The target is excinuclease ABC subunit C from Bacteroidota.

Target sequence: MFVAYIIRSQVDKSYYIGHSSDIHKRLEYHNLGLSKYTSKKIPWELVYIEIFQNKKEANHRELFLKKQRNRSFYTRLISTDSNQIHLIEREEF

Starting nanobody, numbered sequentially along the chain: EVQLVESGGGVVQPGRSLRLSCAASGFRLFFYYMHWVRQAPGKGLEWIGNILAPRFINYNPSLKSLVTISRDDSTNTLYLQMNSLRAEDTAIYYCARGGIGKIFTPGDTSGLASWGKGTLVTVSS

This is the structural model for those sequences.
Amino acid sequence: MFVAYIIRSQVDKSYYIGHSSDIHKRLEYHNLGLSKYTSKKIPWELVYIEIFQNKKEANHRELFLKKQRNRSFYTRLISTDSNQIHLIEREEF
Amino acid sequence: EVQLVESGGGVVQPGRSLRLSCAASGFRLFFYYMHWVRQAPGKGLEWIGNILAPRFINYNPSLKSLVTISRDDSTNTLYLQMNSLRAEDTAIYYCARGGIGKIFTPGDTSGLASWGKGTLVTVSS
């Protein structure tokens, strides 16, 4: 299982888009300051998830989301039914 | 369904310590800002602090010497430790989850989406 995700910086409210096979560890990694691209704007909050069965699909979705380069697009997307963030809330996700 | 249940309130003597718990179900605390808020009799809401991760905890400056926020991700439980309690600390204490995608501003309770029912703490000699 793989996810495409969006996190939002609590420093400047900017968005970062990625994909992962383990979103719990990935979010922890960002907030420990271990990523060059996100370390200056910690902490980050997870705000969006889409779940895919394979890495190719998750990566393809990540690239699509990055190409939008539009804050209003991401803000609206977070509130849509495409956001599957509720599915990772189960303890065994 | 998101649920938050506070516990640990009661009557305590001035100068004593008390630890409140907030048991969460229907979501994982790990992913969210979690907040403590209190309301003294006849007063408005007072933000106590929040936690996003063990190293990212914010406190109301007027309360930071009296309180400690922590959480246990394995039991999905949020904690508020209060020390050297005074009569003015008598209040209903609430835990609350920050809204998904809401902008957090320290001291602002308007962005809190899900609230517990509260637990009453009475500090009385």
């Amino acid at each position: 299982m793989f996810v495409a995700y969006i996190i939002r910086s609590q420093v400047d409210k900017s968005y970062y888009i990625g994909h992962s096979s383990d979103i719990h560890k990935r979010l922890e990694y960002h907030n420990l300051g271990l990523s060059k691209y996100t370390s200056k704007k910690i902490p980050w909050e997870l705000v969006y998830i889409e779940i895919f069965q394979n890495k190719k699909e998750a990566n393809h979705r990540e690239l699509f989301l990055k190409k939008q380069r539009n804050r209003s697009f991401y803000t609206r997307l977070i509130s849509t039914d495409s956001n599957q963030i509720h599915l990772i809330e189960r303890e065994e996700f | 369904e998101v649920q938050l249940v506070e516990s640990g309130g009661g009557v305590v003597q001035p100068g004593r310590s008390l630890r409140l718990s907030c048991a969460a179900s229907g979501f994982r605390l790990f992913f969210y800002y979690m907040h403590w808020v209190r309301q003294a009799p006849g007063k408005g809401l007072e933000w106590i602090g929040n936690i996003l991760a063990p190293r990212f905890i914010n406190y109301n400056p007027s309360l930071k010497s009296l309180v400690t926020i922590s959480r246990d991700d394995s039991t999905n439980t949020l904690y508020l430790q209060m020390n050297s309690l005074r009569a003015e600390d008598t209040a209903i204490y609430y835990c609350a989850r920050g809204g998904i995608g809401k902008i957090f501003t320290p001291g602002d309770t308007s962005g809190l989406a899900s609230w517990g029912k509260g637990t009453l703490v009475t500090v009385s000699s």

All structures and binding outcomes here are predictions, with no experiment behind them.

## Candidate 1: I100R

With the CDR3 swap I100R in place, the binder is predicted to underperform the starting design. I100 rests against the target's V47 and I85, and with arginine there is no reliable pose. A long, charged side chain probably suits this hydrophobic patch poorly.

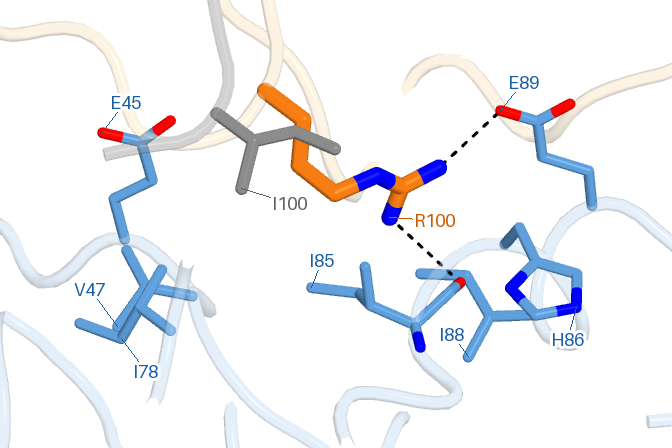
I100R near target V47, I85 and E89, with the old side chain gray, the new one orange and target residues blue. Only one of the repeated predictions is pictured each time, with dashes for its possible hydrogen bonds; the text follows the consensus of the predictions, so the two can differ.

## Candidate 2: F30L, Y33E, I100L, G101F

Adding F30L, Y33E, I100L and G101F is expected to weaken binding. Originally F30 meets target H24 and E28, Y33 meets target Q10, I100 covers the hydrophobic patch, and G101 makes a backbone hydrogen bond to target R8. The variant docks unconvincingly, and no single swap can be blamed.

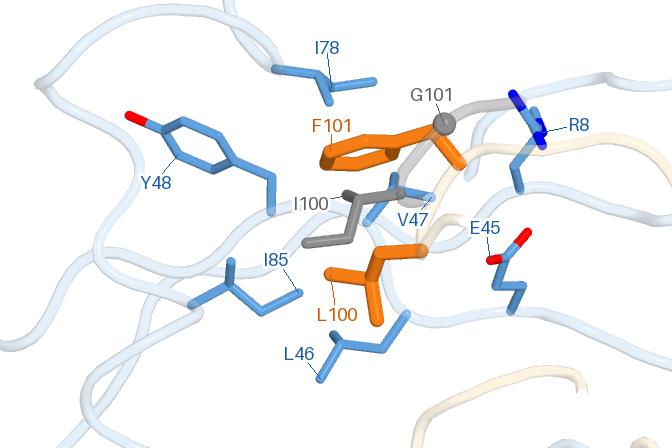
G101F and I100L overlaid on the earlier pose, near target R8, V47 and I85.

## Candidate 3: G26Y, R28Y, Y32S, Y33H

If G26Y, R28Y, Y32S and Y33H are applied to CDR1, predicted binding goes down. Serine is probably too short to reproduce Y32's packing and hydrogen bond with target E89, and the new tyrosines may crowd the interface edge. Without a dependable pose, both remain guesses.

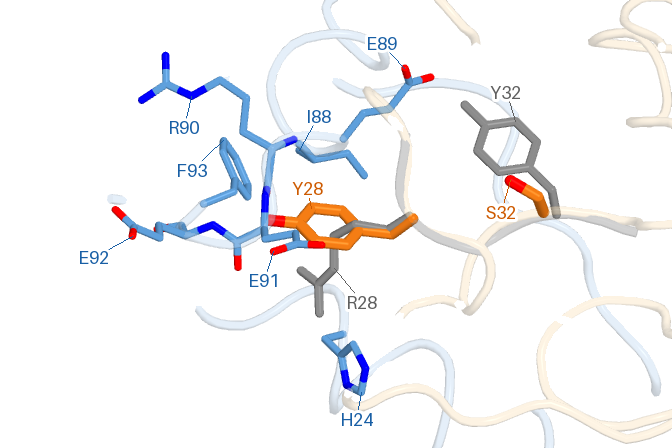
R28Y and Y32S overlaid on the earlier pose, near target H24, I88 and E89.

## Candidate 4: R28K

R28K in CDR1 is probably indistinguishable from the start in predicted binding. Arginine only grazes target H24, I88 and E89, while lysine hydrogen-bonds to the backbone of target F93. The new bond brings no evident gain, so R28 stays.

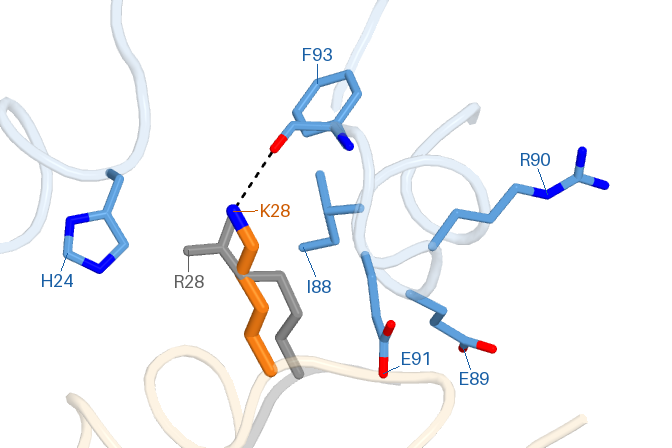
R28K near target H24, E89 and F93.

## Candidate 5: I100Y

As a variant of the starting design, I100Y is a weaker predicted binder. Isoleucine's fit against target V47 and I85 gives way to an uncertain placement. Since arginine also loses here, limited room may matter as well as polarity.

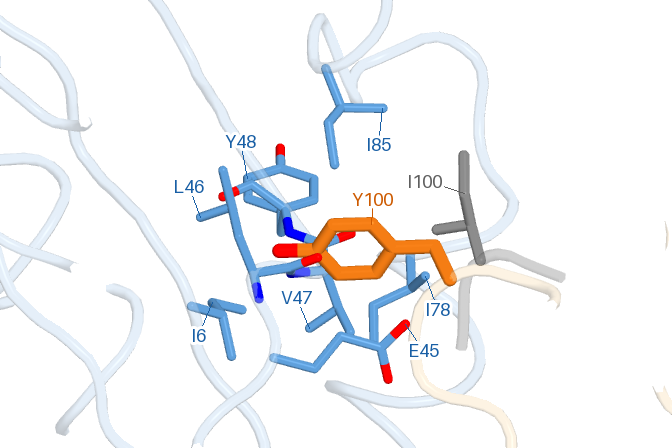
I100Y overlaid on the earlier pose, near target V47, I78 and I85.

## Candidate 6: G101S

With G101S in CDR3, the modelled binder appears to underperform the start. Glycine forms a backbone hydrogen bond to target R8, whereas the serine variant finds no clear pose. Even a small side chain may obstruct this approach or restrict the loop's shape.

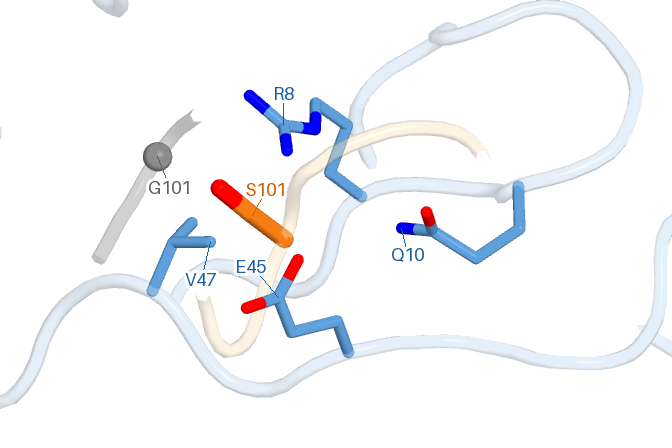
G101S overlaid on the earlier pose, near target R8 and E45.

## Candidate 7: F27N, Y33F, G101Y, K102Q

Adding F27N, Y33F, G101Y and K102Q makes predicted binding weaker. F27 and Y33 lie against target E89 and Q10 respectively, while G101 and K102 bond to target R8 through their backbones. The variant cannot be placed reliably. Losing glycine could be enough, though the other swaps may contribute.

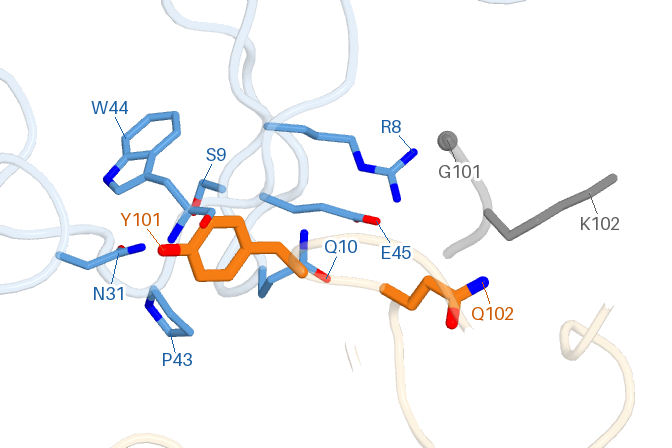
G101Y and K102Q overlaid on the earlier pose, near target R8, Q10 and E45.

## Candidate 8: F30I, L52G, R55D, T109I

If F30I, L52G, R55D and T109I are applied, binding is expected to drop. The swaps remove F30's ring from target H24 and E28, and the CDR2 leucine from target P43. R55 only brushes target L32, and T109 has no lasting contact. Lost packing is a plausible cause, but the new pose is unresolved.

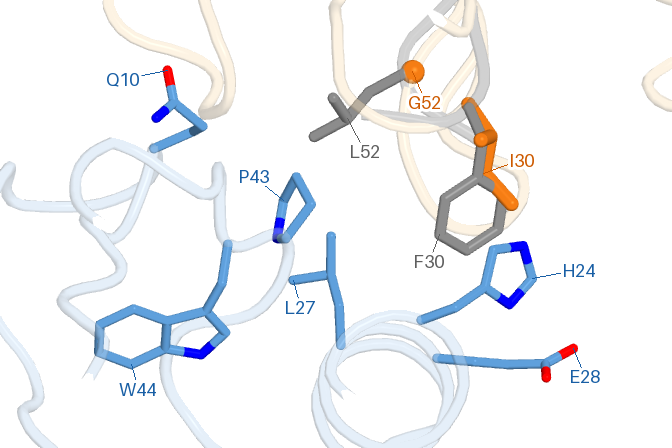
F30I and L52G overlaid on the earlier pose, near target H24, E28 and P43.

## Candidate 9: F27Y, R28Q, F56S, G101A

The combination of F27Y, R28Q, F56S and G101A is predicted to bind more loosely than the start. Serine is unlikely to cover target I42 and P43 as F56 does, and alanine replaces the glycine beside target R8. No credible pose emerges to separate these effects.

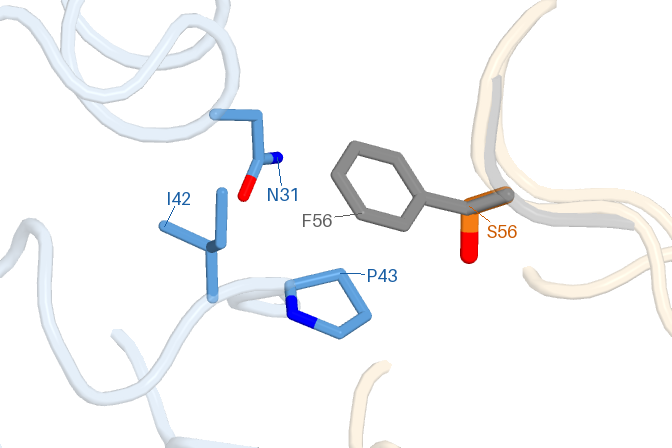
F56S overlaid on the earlier pose, near target N31, I42 and P43.

## Candidate 10: F30R, Y32F, I103E, F104A

The variant carrying F30R, Y32F, I103E and F104A is a weaker predicted binder. It puts charges where F30 meets target H24 and E28 and where I103 meets target K13, and removes Y32's hydroxyl beside target E89. The charges look complementary, yet docking is uncertain and the loss cannot be traced to one swap.

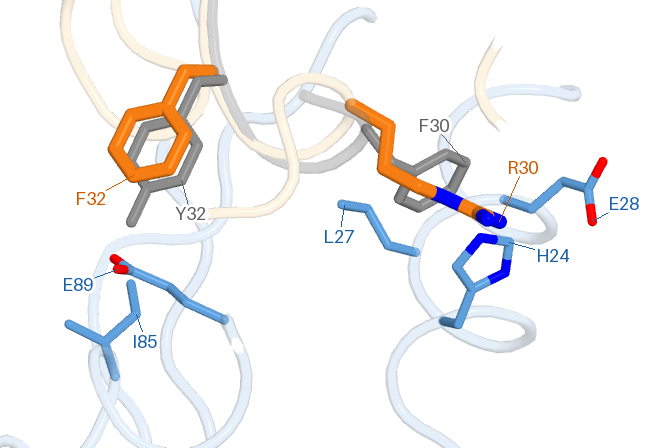
F30R and Y32F overlaid on the earlier pose, near target H24, E28 and E89.

## Candidate 11: G101W

With G101W in place, the binder is predicted to fall behind the start. As with serine, replacing the glycine that bonds to target R8 leaves no trustworthy pose. Small and large replacements both lose, suggesting that the position needs glycine itself.

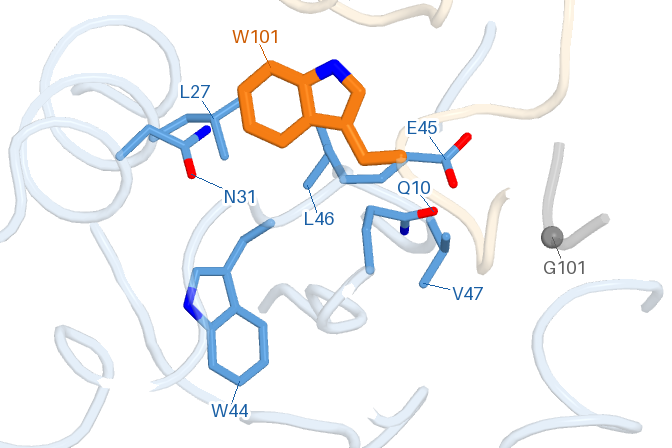
G101W overlaid on the earlier pose, near target W44, E45 and L46.

## Candidate 12: F30I

Adding F30I alone is expected to make binding weaker. F30 in CDR1 lies against H24 and E28 on a target helix, while the isoleucine variant has no settled placement. A flat ring probably covers that surface better than a shorter, branched side chain.

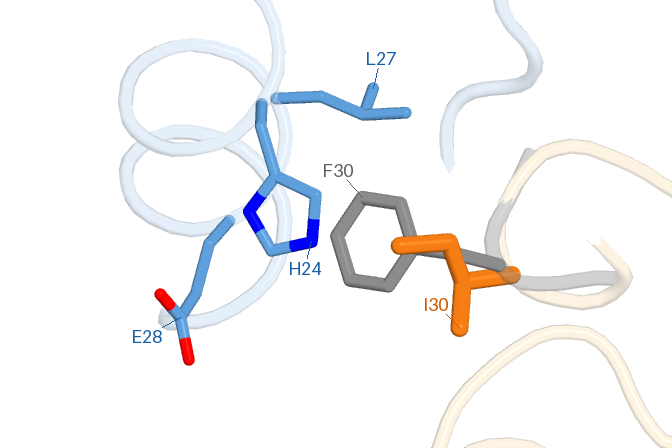
F30I overlaid on the earlier pose, near target H24, L27 and E28.

## Candidate 13: F104S

If F104S is applied to CDR3, computed binding goes down. F104 has no consistent target contact in the starting design, so the contacts do not explain why serine leaves the pose in doubt. The start remains the best design so far.

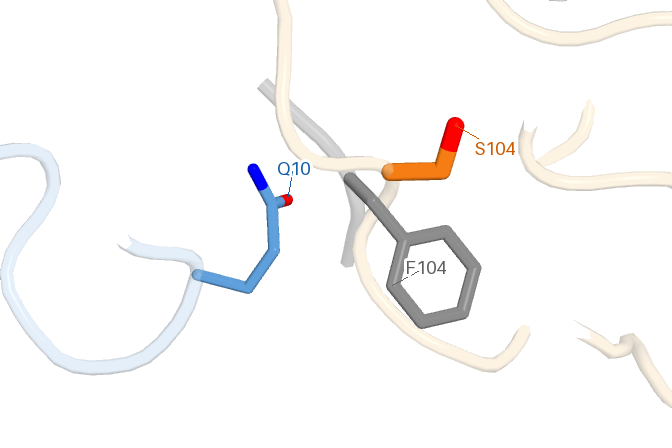
F104S overlaid on the earlier pose, near target Q10.

## Candidate 14: Y32F

Y32F alone, in CDR1, is predicted to bind more tightly than the start. Tyrosine touches and hydrogen-bonds to target E89, whereas phenylalanine settles against target I88. The hydrophobic contact may be worth more than a hydrogen bond that competes with water. Y32F is carried forward, despite belonging to a losing combination in candidate 10.

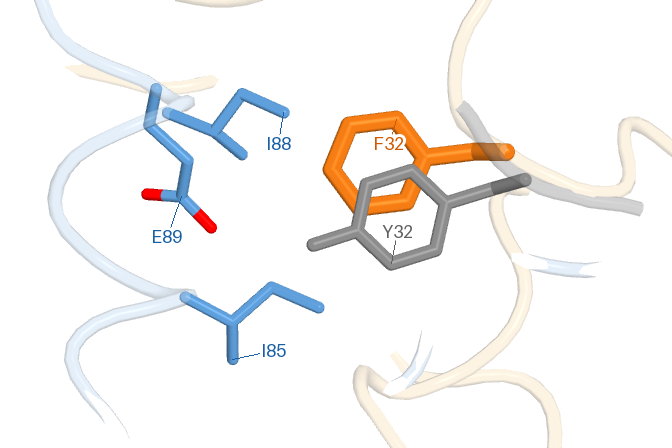
Y32F near target I85, I88 and E89.

## Candidate 15: F56I, I103G, T109I, A113D

As a variant of the Y32F design, the binder with F56I, I103G, T109I and A113D is predicted to be far stronger. In CDR2, I56 keeps the contacts with target I42 and P43 and adds target N31. In CDR3, I103 by now leans on target R8, which G103 only skims. Positions 109 and 113 have no persistent contact before or after.

Elsewhere, G26 gains backbone hydrogen bonds to target E91 and E92, and R28 comes to lie against that E92. Y33 lets go of target Q10, and L52 of target P43. The binder seems to reseat toward the target's C-terminal tail, though no swap can be credited alone. All four are kept.

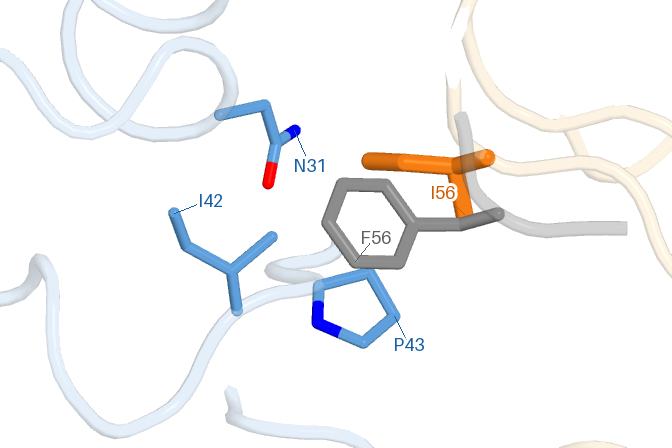
F56I near target N31, I42 and P43.

## Candidate 16: G101D

With G101D in place, the binder is predicted to fall far short of the best design so far. Aspartate loses glycine's backbone bond to target R8 and only brushes target R8 and S79. I100 and F104 gain backbone bonds to target R8 and K13 respectively, but G26 and R28 lose their hold on the tail. Again, a side chain here seems to disturb the fit, even with a charge opposite to the arginine's.

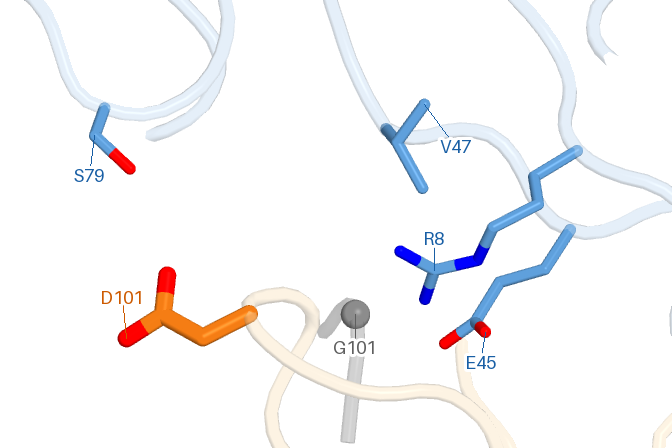
G101D near target R8, E45 and S79.

## Candidate 17: F104Q

Adding F104Q is expected to make binding much weaker. In the best design so far, F104 rests on target Q10 and makes a backbone hydrogen bond to it. Glutamine, like serine earlier, yields no reliable pose. The ring may help shape CDR3, which would fit both losses.

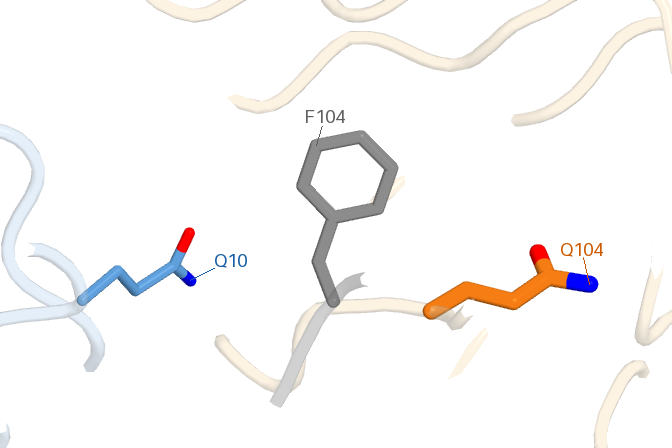
F104Q near target Q10.

## Candidate 18: I100V

If I100V is applied to the best design so far, predicted binding goes up. Valine keeps isoleucine's contacts with target V47, I85 and E89, and L52 returns to target P43. A slightly smaller hydrophobic residue may allow closer seating, consistent with the losses from arginine and tyrosine. The swap is kept.

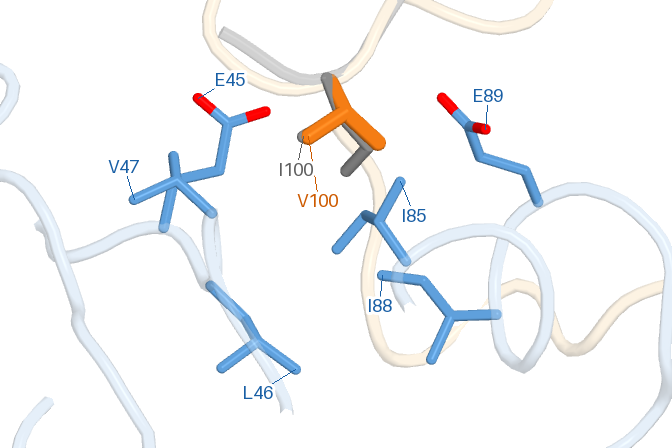
I100V near target V47, I85 and E89.

## The resulting design

Candidate 18 is the best overall, carrying Y32F, F56I, I100V, I103G, T109I and A113D. It is predicted to bind far better than the start, with a confidently modelled interface.

Final sequence: EVQLVESGGGVVQPGRSLRLSCAASGFRLFFFYMHWVRQAPGKGLEWIGNILAPRIINYNPSLKSLVTISRDDSTNTLYLQMNSLRAEDTAIYYCARGGVGKGFTPGDISGLDSWGKGTLVTVSS

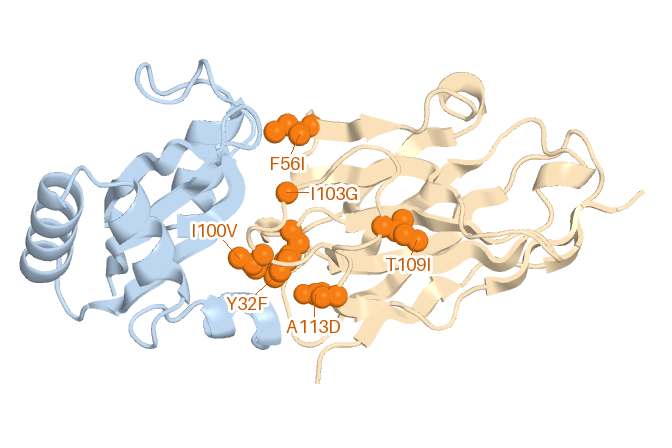
The final complex, with the target pale blue, the binder pale orange and side chains changed from the start as orange spheres.

## What this target wants

The predictions favor aromatic CDR1 residues against the target's helices: F30 on target H24 and L27, and F32, without a hydroxyl, on target I88 and E89. F31, never varied, nestles among target I23, H24, L27, L46 and I88. In CDR2, aliphatic L52 and I56 cover target P43.

In CDR3, they favor a compact hydrophobic residue at 100 against target V47 and I85, glycine at 101 for backbone bonds to target R8 and E45, and phenylalanine at 104 beside target Q10.

Polar contacts hold the target's acidic end. G26 bonds to target E91 and E92, R28 forms a salt bridge with target E92, and R97 bonds to the backbone of target E89.

The predictions argue against bulky or charged residues at binder position 100, any side chain at 101, polar replacements at 104, and giving up the ring at 30.